# A β-sheet minibinder against a bacterial SDR oxidoreductase

The starting design was a 64-residue minibinder that laid a six-stranded sheet against a bacterial oxidoreductase of the short-chain dehydrogenase/reductase (SDR) family.

Target: MSQTKKVALVTGANRGIGLETVRQLAVQGIEVFLAARTLSSAQEAAAKLEAGGVRGVHPIQLDVTKASDRSEAAKHIGDEFGHLDILINNAALGAPEGTLLAKLTSDTPEKELQDVFNTNVFAVLLLTHDLLPLIRKSDAGRIVNVSSTTGSLTMQANRDPMLAYTKRFAYNASKSALNMFTIHLSQELADTNIKVNSILPGWVKTELGTDLAPMSIEDGAKTSVQAALLDADGPTGTFFHLDQQLPW

Starting binder: MNYDGRKLLSEEKGTVELHDQEFKKYIQLWRDEDGDEVTVIFLINDDQTVLYYIKNGKLMAMYL

The middle of the sheet covered target L100, M162 and Y165, while the last strand formed backbone hydrogen bonds with target S148, T149, K205 and E207. Binder F23, L43 and V50 gathered around target P214, and binder D46 and D47 paired with target R15.

All structures here were predicted, and every effect was judged from the computed interface rather than measured. Each candidate made two swaps in the binder and was compared with the baseline, the best design up to that point.

## Strand 6 and the edge near target L101

The first candidate, I44Q with A61W, left predicted binding about unchanged. On strand 4, glutamine only grazed target L100, where isoleucine had rested. On strand 6, tryptophan traded target L212 for W203, D211 and A213 and kept the backbone bond to K205. Gains and losses may have cancelled, and neither swap was kept.

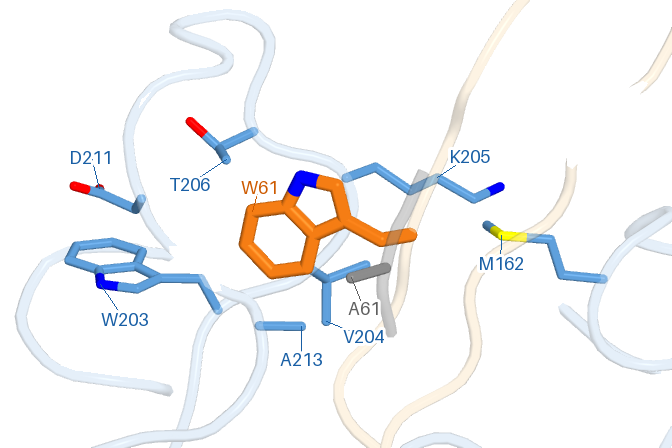
A61W beside target W203, K205, D211 and A213, with the old side chain gray, the new one orange and target residues blue. Dashes in these pictures mark polar contacts in a single prediction; the text goes by what most predictions agree on, which may be fewer bonds.

N2E with E11V also drew level in the prediction and was set aside. Position 2, on strand 1, had no lasting contact in either form. On strand 2, valine touched target L101 as glutamate had, suggesting that this contact needed no charge.

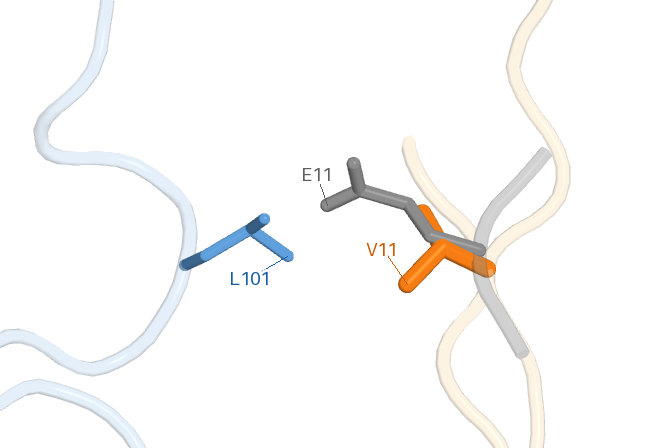
E11V next to target L101.

With Q21R and Y63T, predicted affinity hardly moved. Arginine on strand 3 preserved the hydrogen bond to the target M215 backbone and added contact with S216. Threonine on strand 6 lost the ring's contacts with target W203 and M215 but hydrogen-bonded to the W203 backbone, perhaps compensating. The baseline stayed.

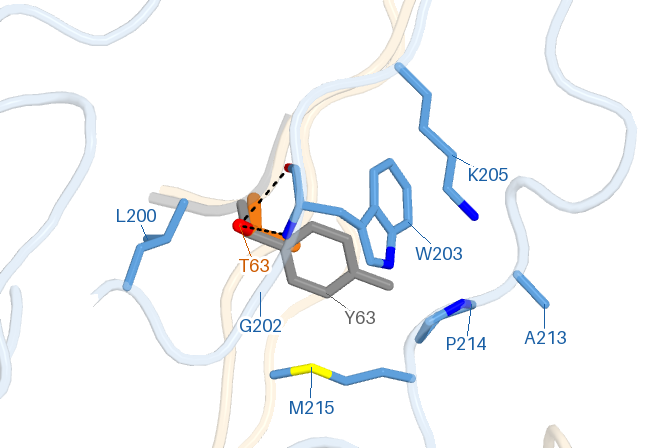
Y63T among target G202, W203, P214 and M215.

E11G and Y53F made no real difference to the modelled interaction and were dropped. Glycine gave up target L101. Phenylalanine on strand 5 still lay against target M162 and Y165 and also reached P161, so the tyrosine hydroxyl seemed dispensable on this largely nonpolar patch.

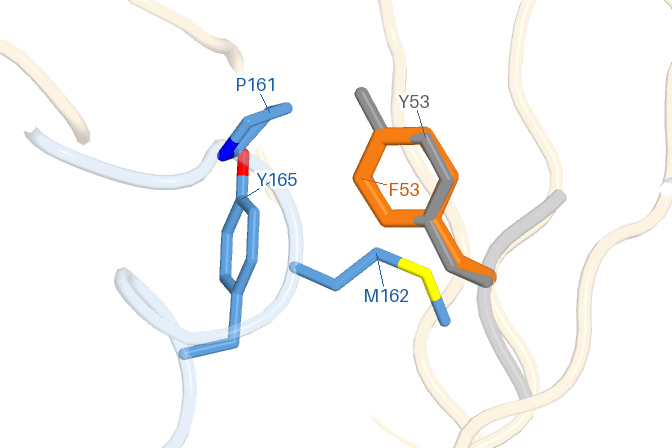
Y53F against target P161, M162 and Y165.

## Across the sheet

Predicted binding was essentially unchanged by E11M with K24Q, and the baseline stood. Methionine did not hold target L101, and glutamine on strand 3 lost lysine's salt bridge to target E97. Both contacts appeared expendable, as exposed ones often are.

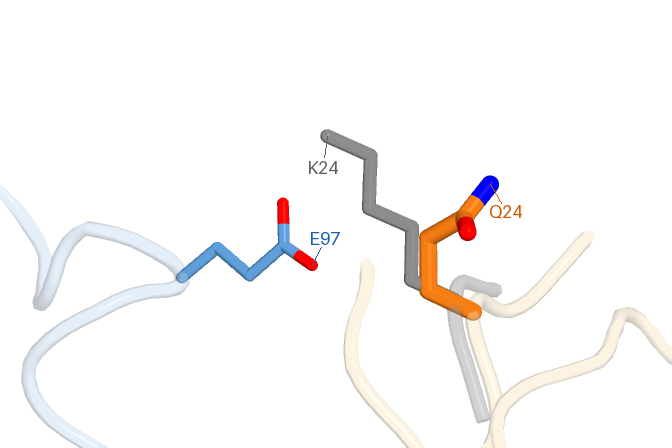
K24Q near target E97.

K25L with T39I, on strands 3 and 4, came out even in the prediction and was not retained. Neither position engaged the target consistently before or after, so the added hydrophobic surface had no evident partner.

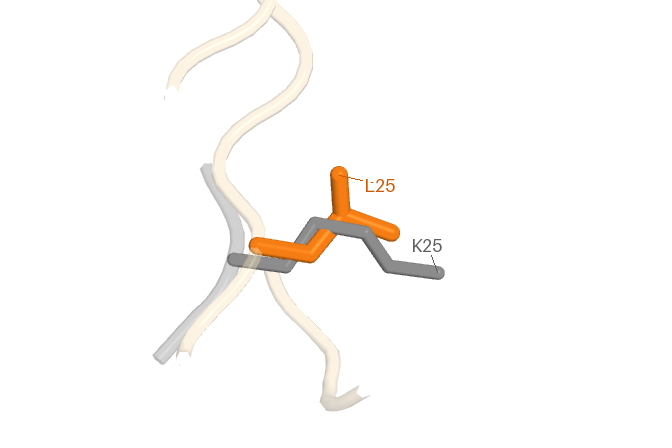
K25L, with no target residue close enough to be drawn.

L51M and M60W left predicted affinity about where it was. On strand 5, methionine kept target M162 and exchanged T166 for Y165. On strand 6, tryptophan added target K205 and E207 to the existing contacts with M162 and T206. Broader coverage brought no net gain, and neither swap went forward.

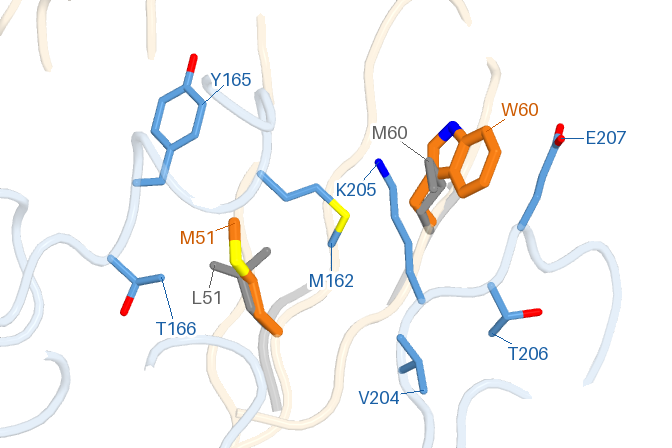
M60W and L51M near target M162, Y165, T166 and K205 to E207.

## Binder position 42 and the neighbouring strands

Predicted binding was weaker with H19L and F42D, which were discarded. Leucine could not reproduce the loop histidine's hydrogen bond to the target P214 backbone. On strand 4, phenylalanine had sat against target L100 and T166; aspartate kept L100, lost T166 and hydrogen-bonded to T99. The whole binder also shifted. The lost histidine bond or a charge in place of the ring could have been responsible.

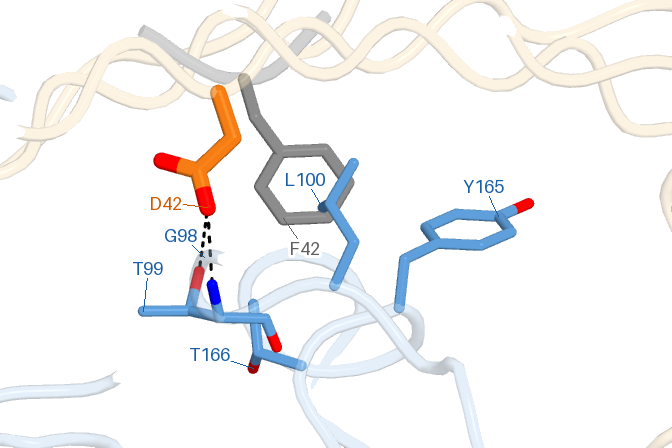
F42D near target T99, L100, Y165 and T166.

With F42Y and M60R, predicted binding was stronger. Tyrosine gave up phenylalanine's contacts with target L100 and T166 but formed a hydrogen bond to the Y165 backbone. Arginine stayed against target M162, left T206 and made a salt bridge with D160. Its long aliphatic stem and charged tip plausibly suited a nonpolar residue beside an acid. The credit could not be divided, and both swaps entered the new baseline.

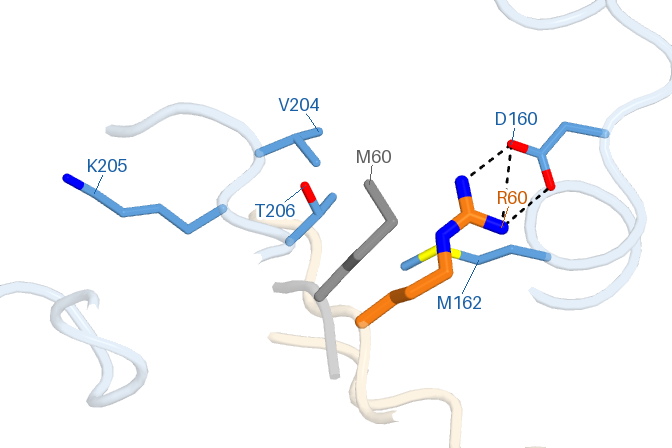
M60R near target D160 and M162.

Y42E with A61S came out behind that baseline in the prediction and was not kept. Glutamate touched target L100 and paired with R168, but the bond to the Y165 backbone vanished. Serine lost alanine's backbone bond to target K205 and only brushed the surface. Both acids tried at position 42 thus found polar partners in candidates that fell back, hinting that a ring fitted better.

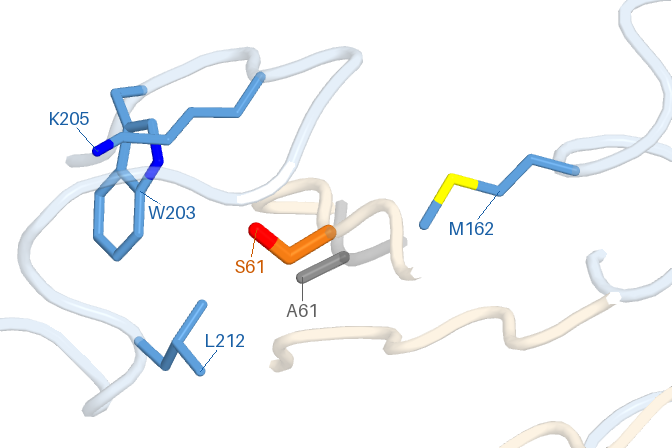
A61S near target M162, W203, K205 and L212.

Predicted affinity decreased sharply with Y53K and A61N, and the baseline held. Lysine still touched target M162 and Y165, but it put a charge where either aromatic ring had been accommodated. Asparagine touched target K205 without the backbone bond. That bond had also lapsed harmlessly in the K25L candidate, so the contacts alone did not explain so large a drop.

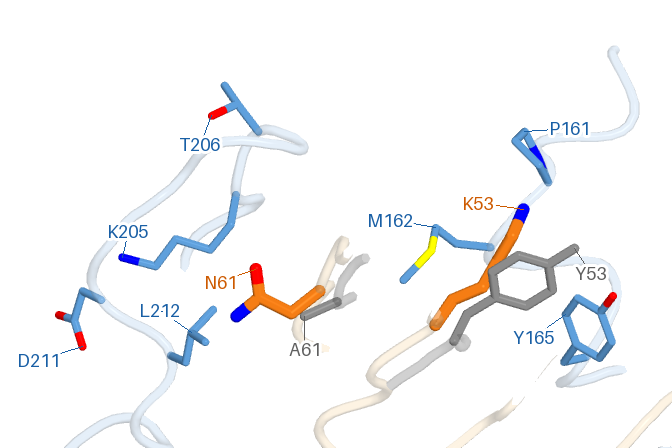
A61N and Y53K near target P161, M162, Y165, K205 and L212.

Q48N with L64F reduced predicted binding and was set aside. Glutamine on strand 5 had lain against target P214 and M215 and hydrogen-bonded to the M215 backbone; asparagine, one carbon shorter, scarcely reached M215. At the binder's C-terminus, phenylalanine kept target T150, T166 and R168 but lost leucine's backbone bond to S148. Either loss may have mattered.

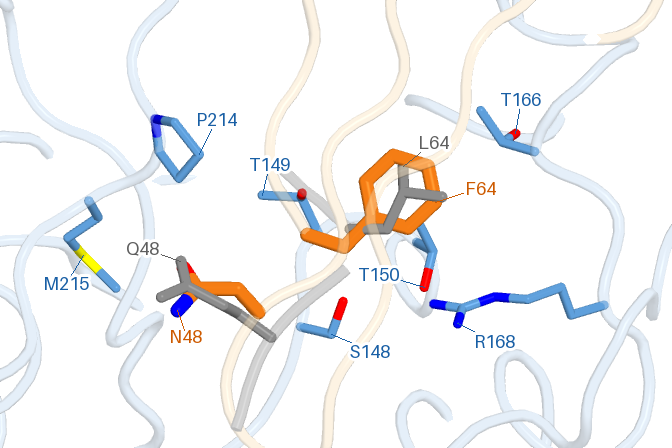
L64F and Q48N near target S148, T150, T166, R168, P214 and M215.

The modelled interaction got weaker with Y42F and L59V, so the baseline remained. Without the hydroxyl, position 42 touched target T166 but no longer bonded to the Y165 backbone. Valine on strand 6 met target L212 just as leucine had. The missing hydrogen bond seemed the likelier cause.

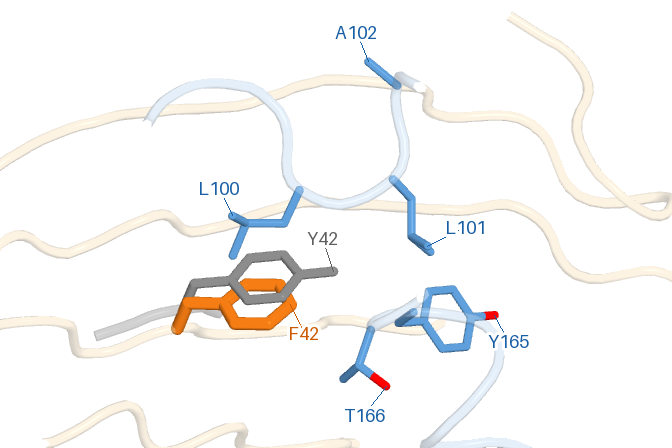
Y42F near target L100, Y165 and T166.

## Around target P214 and L100

L18A with L59V improved predicted binding, and both swaps joined the baseline. The smaller side chains kept their partners: target P214 for alanine on strand 2, and target L212 for valine. Elsewhere, binder Y3 gained a hydrogen bond to the target A164 backbone while other contacts lapsed, leaving no clear explanation for the gain. Because L59V appeared here too, suspicion for the previous setback fell more firmly on Y42F.

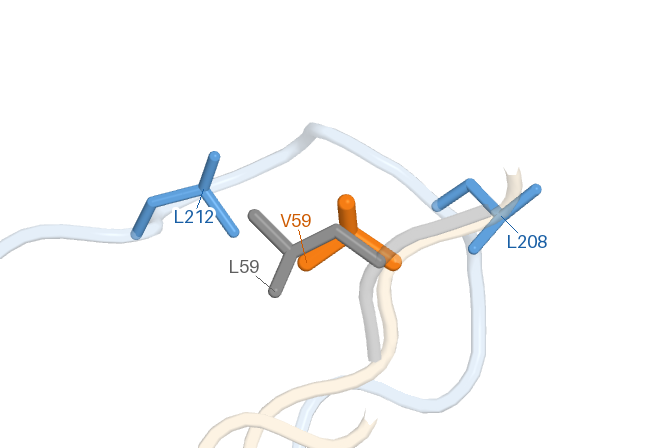
L59V beside target L208 and L212.

For F23R and Y26F, both on strand 3, predicted affinity decreased, and neither was adopted. Arginine still touched target P214, but it removed an aromatic face of the kind that suits proline. Phenylalanine failed to maintain tyrosine's contact with target L100. Binder Q21 also lost its bond to the target M215 backbone, so several changes could have contributed.

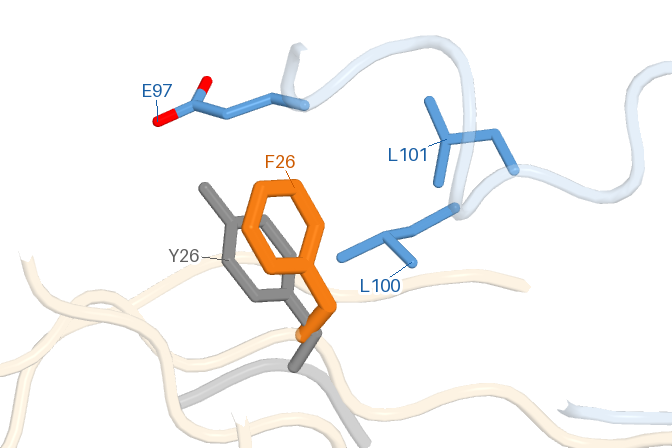
Y26F near target E97, L100 and L101.

## What the target wants

The best design carried L18A, F42Y, L59V and M60R. It came out far ahead of the start in the prediction, with a confidently modelled interface.

Final binder: MNYDGRKLLSEEKGTVEAHDQEFKKYIQLWRDEDGDEVTVIYLINDDQTVLYYIKNGKVRAMYL

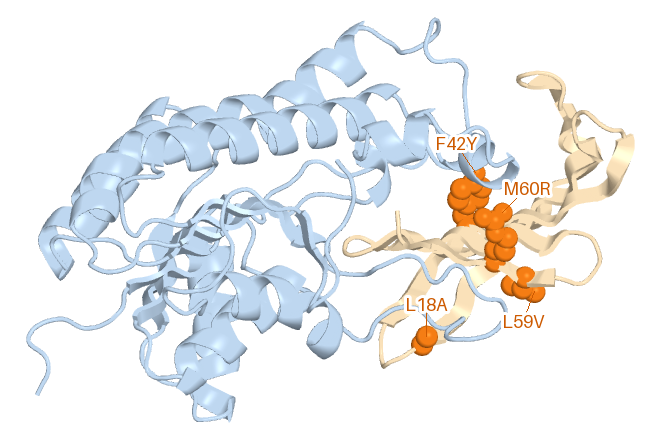
The final complex, with the target pale blue, the binder pale orange and side chains that differ from the start as orange spheres.

The predictions favored nonpolar cover over target M162 and Y165, including an aromatic ring at binder position 53, with well-placed polar groups alongside: binder Y42 to the target Y165 backbone and binder R60 to target D160. Around target P214 and M215, they favored keeping binder H19 and Q48 for hydrogen bonds and F23 for its ring. Binder Y26 against target L100 and L64 near target S148 also seemed worth preserving. Smaller nonpolar residues sufficed at binder positions 18 and 59, while positions 2, 11, 24, 25 and 39 appeared tolerant. The pairing of binder D46 and D47 with target R15 remained in the final design but was never tested.

The predictions argued against acids at binder position 42, positive charges at 23 and 53, small polar residues at 61, a shorter side chain at 48 and phenylalanine at 26 or 64. Since every swap came with a partner, each warning remains an inference.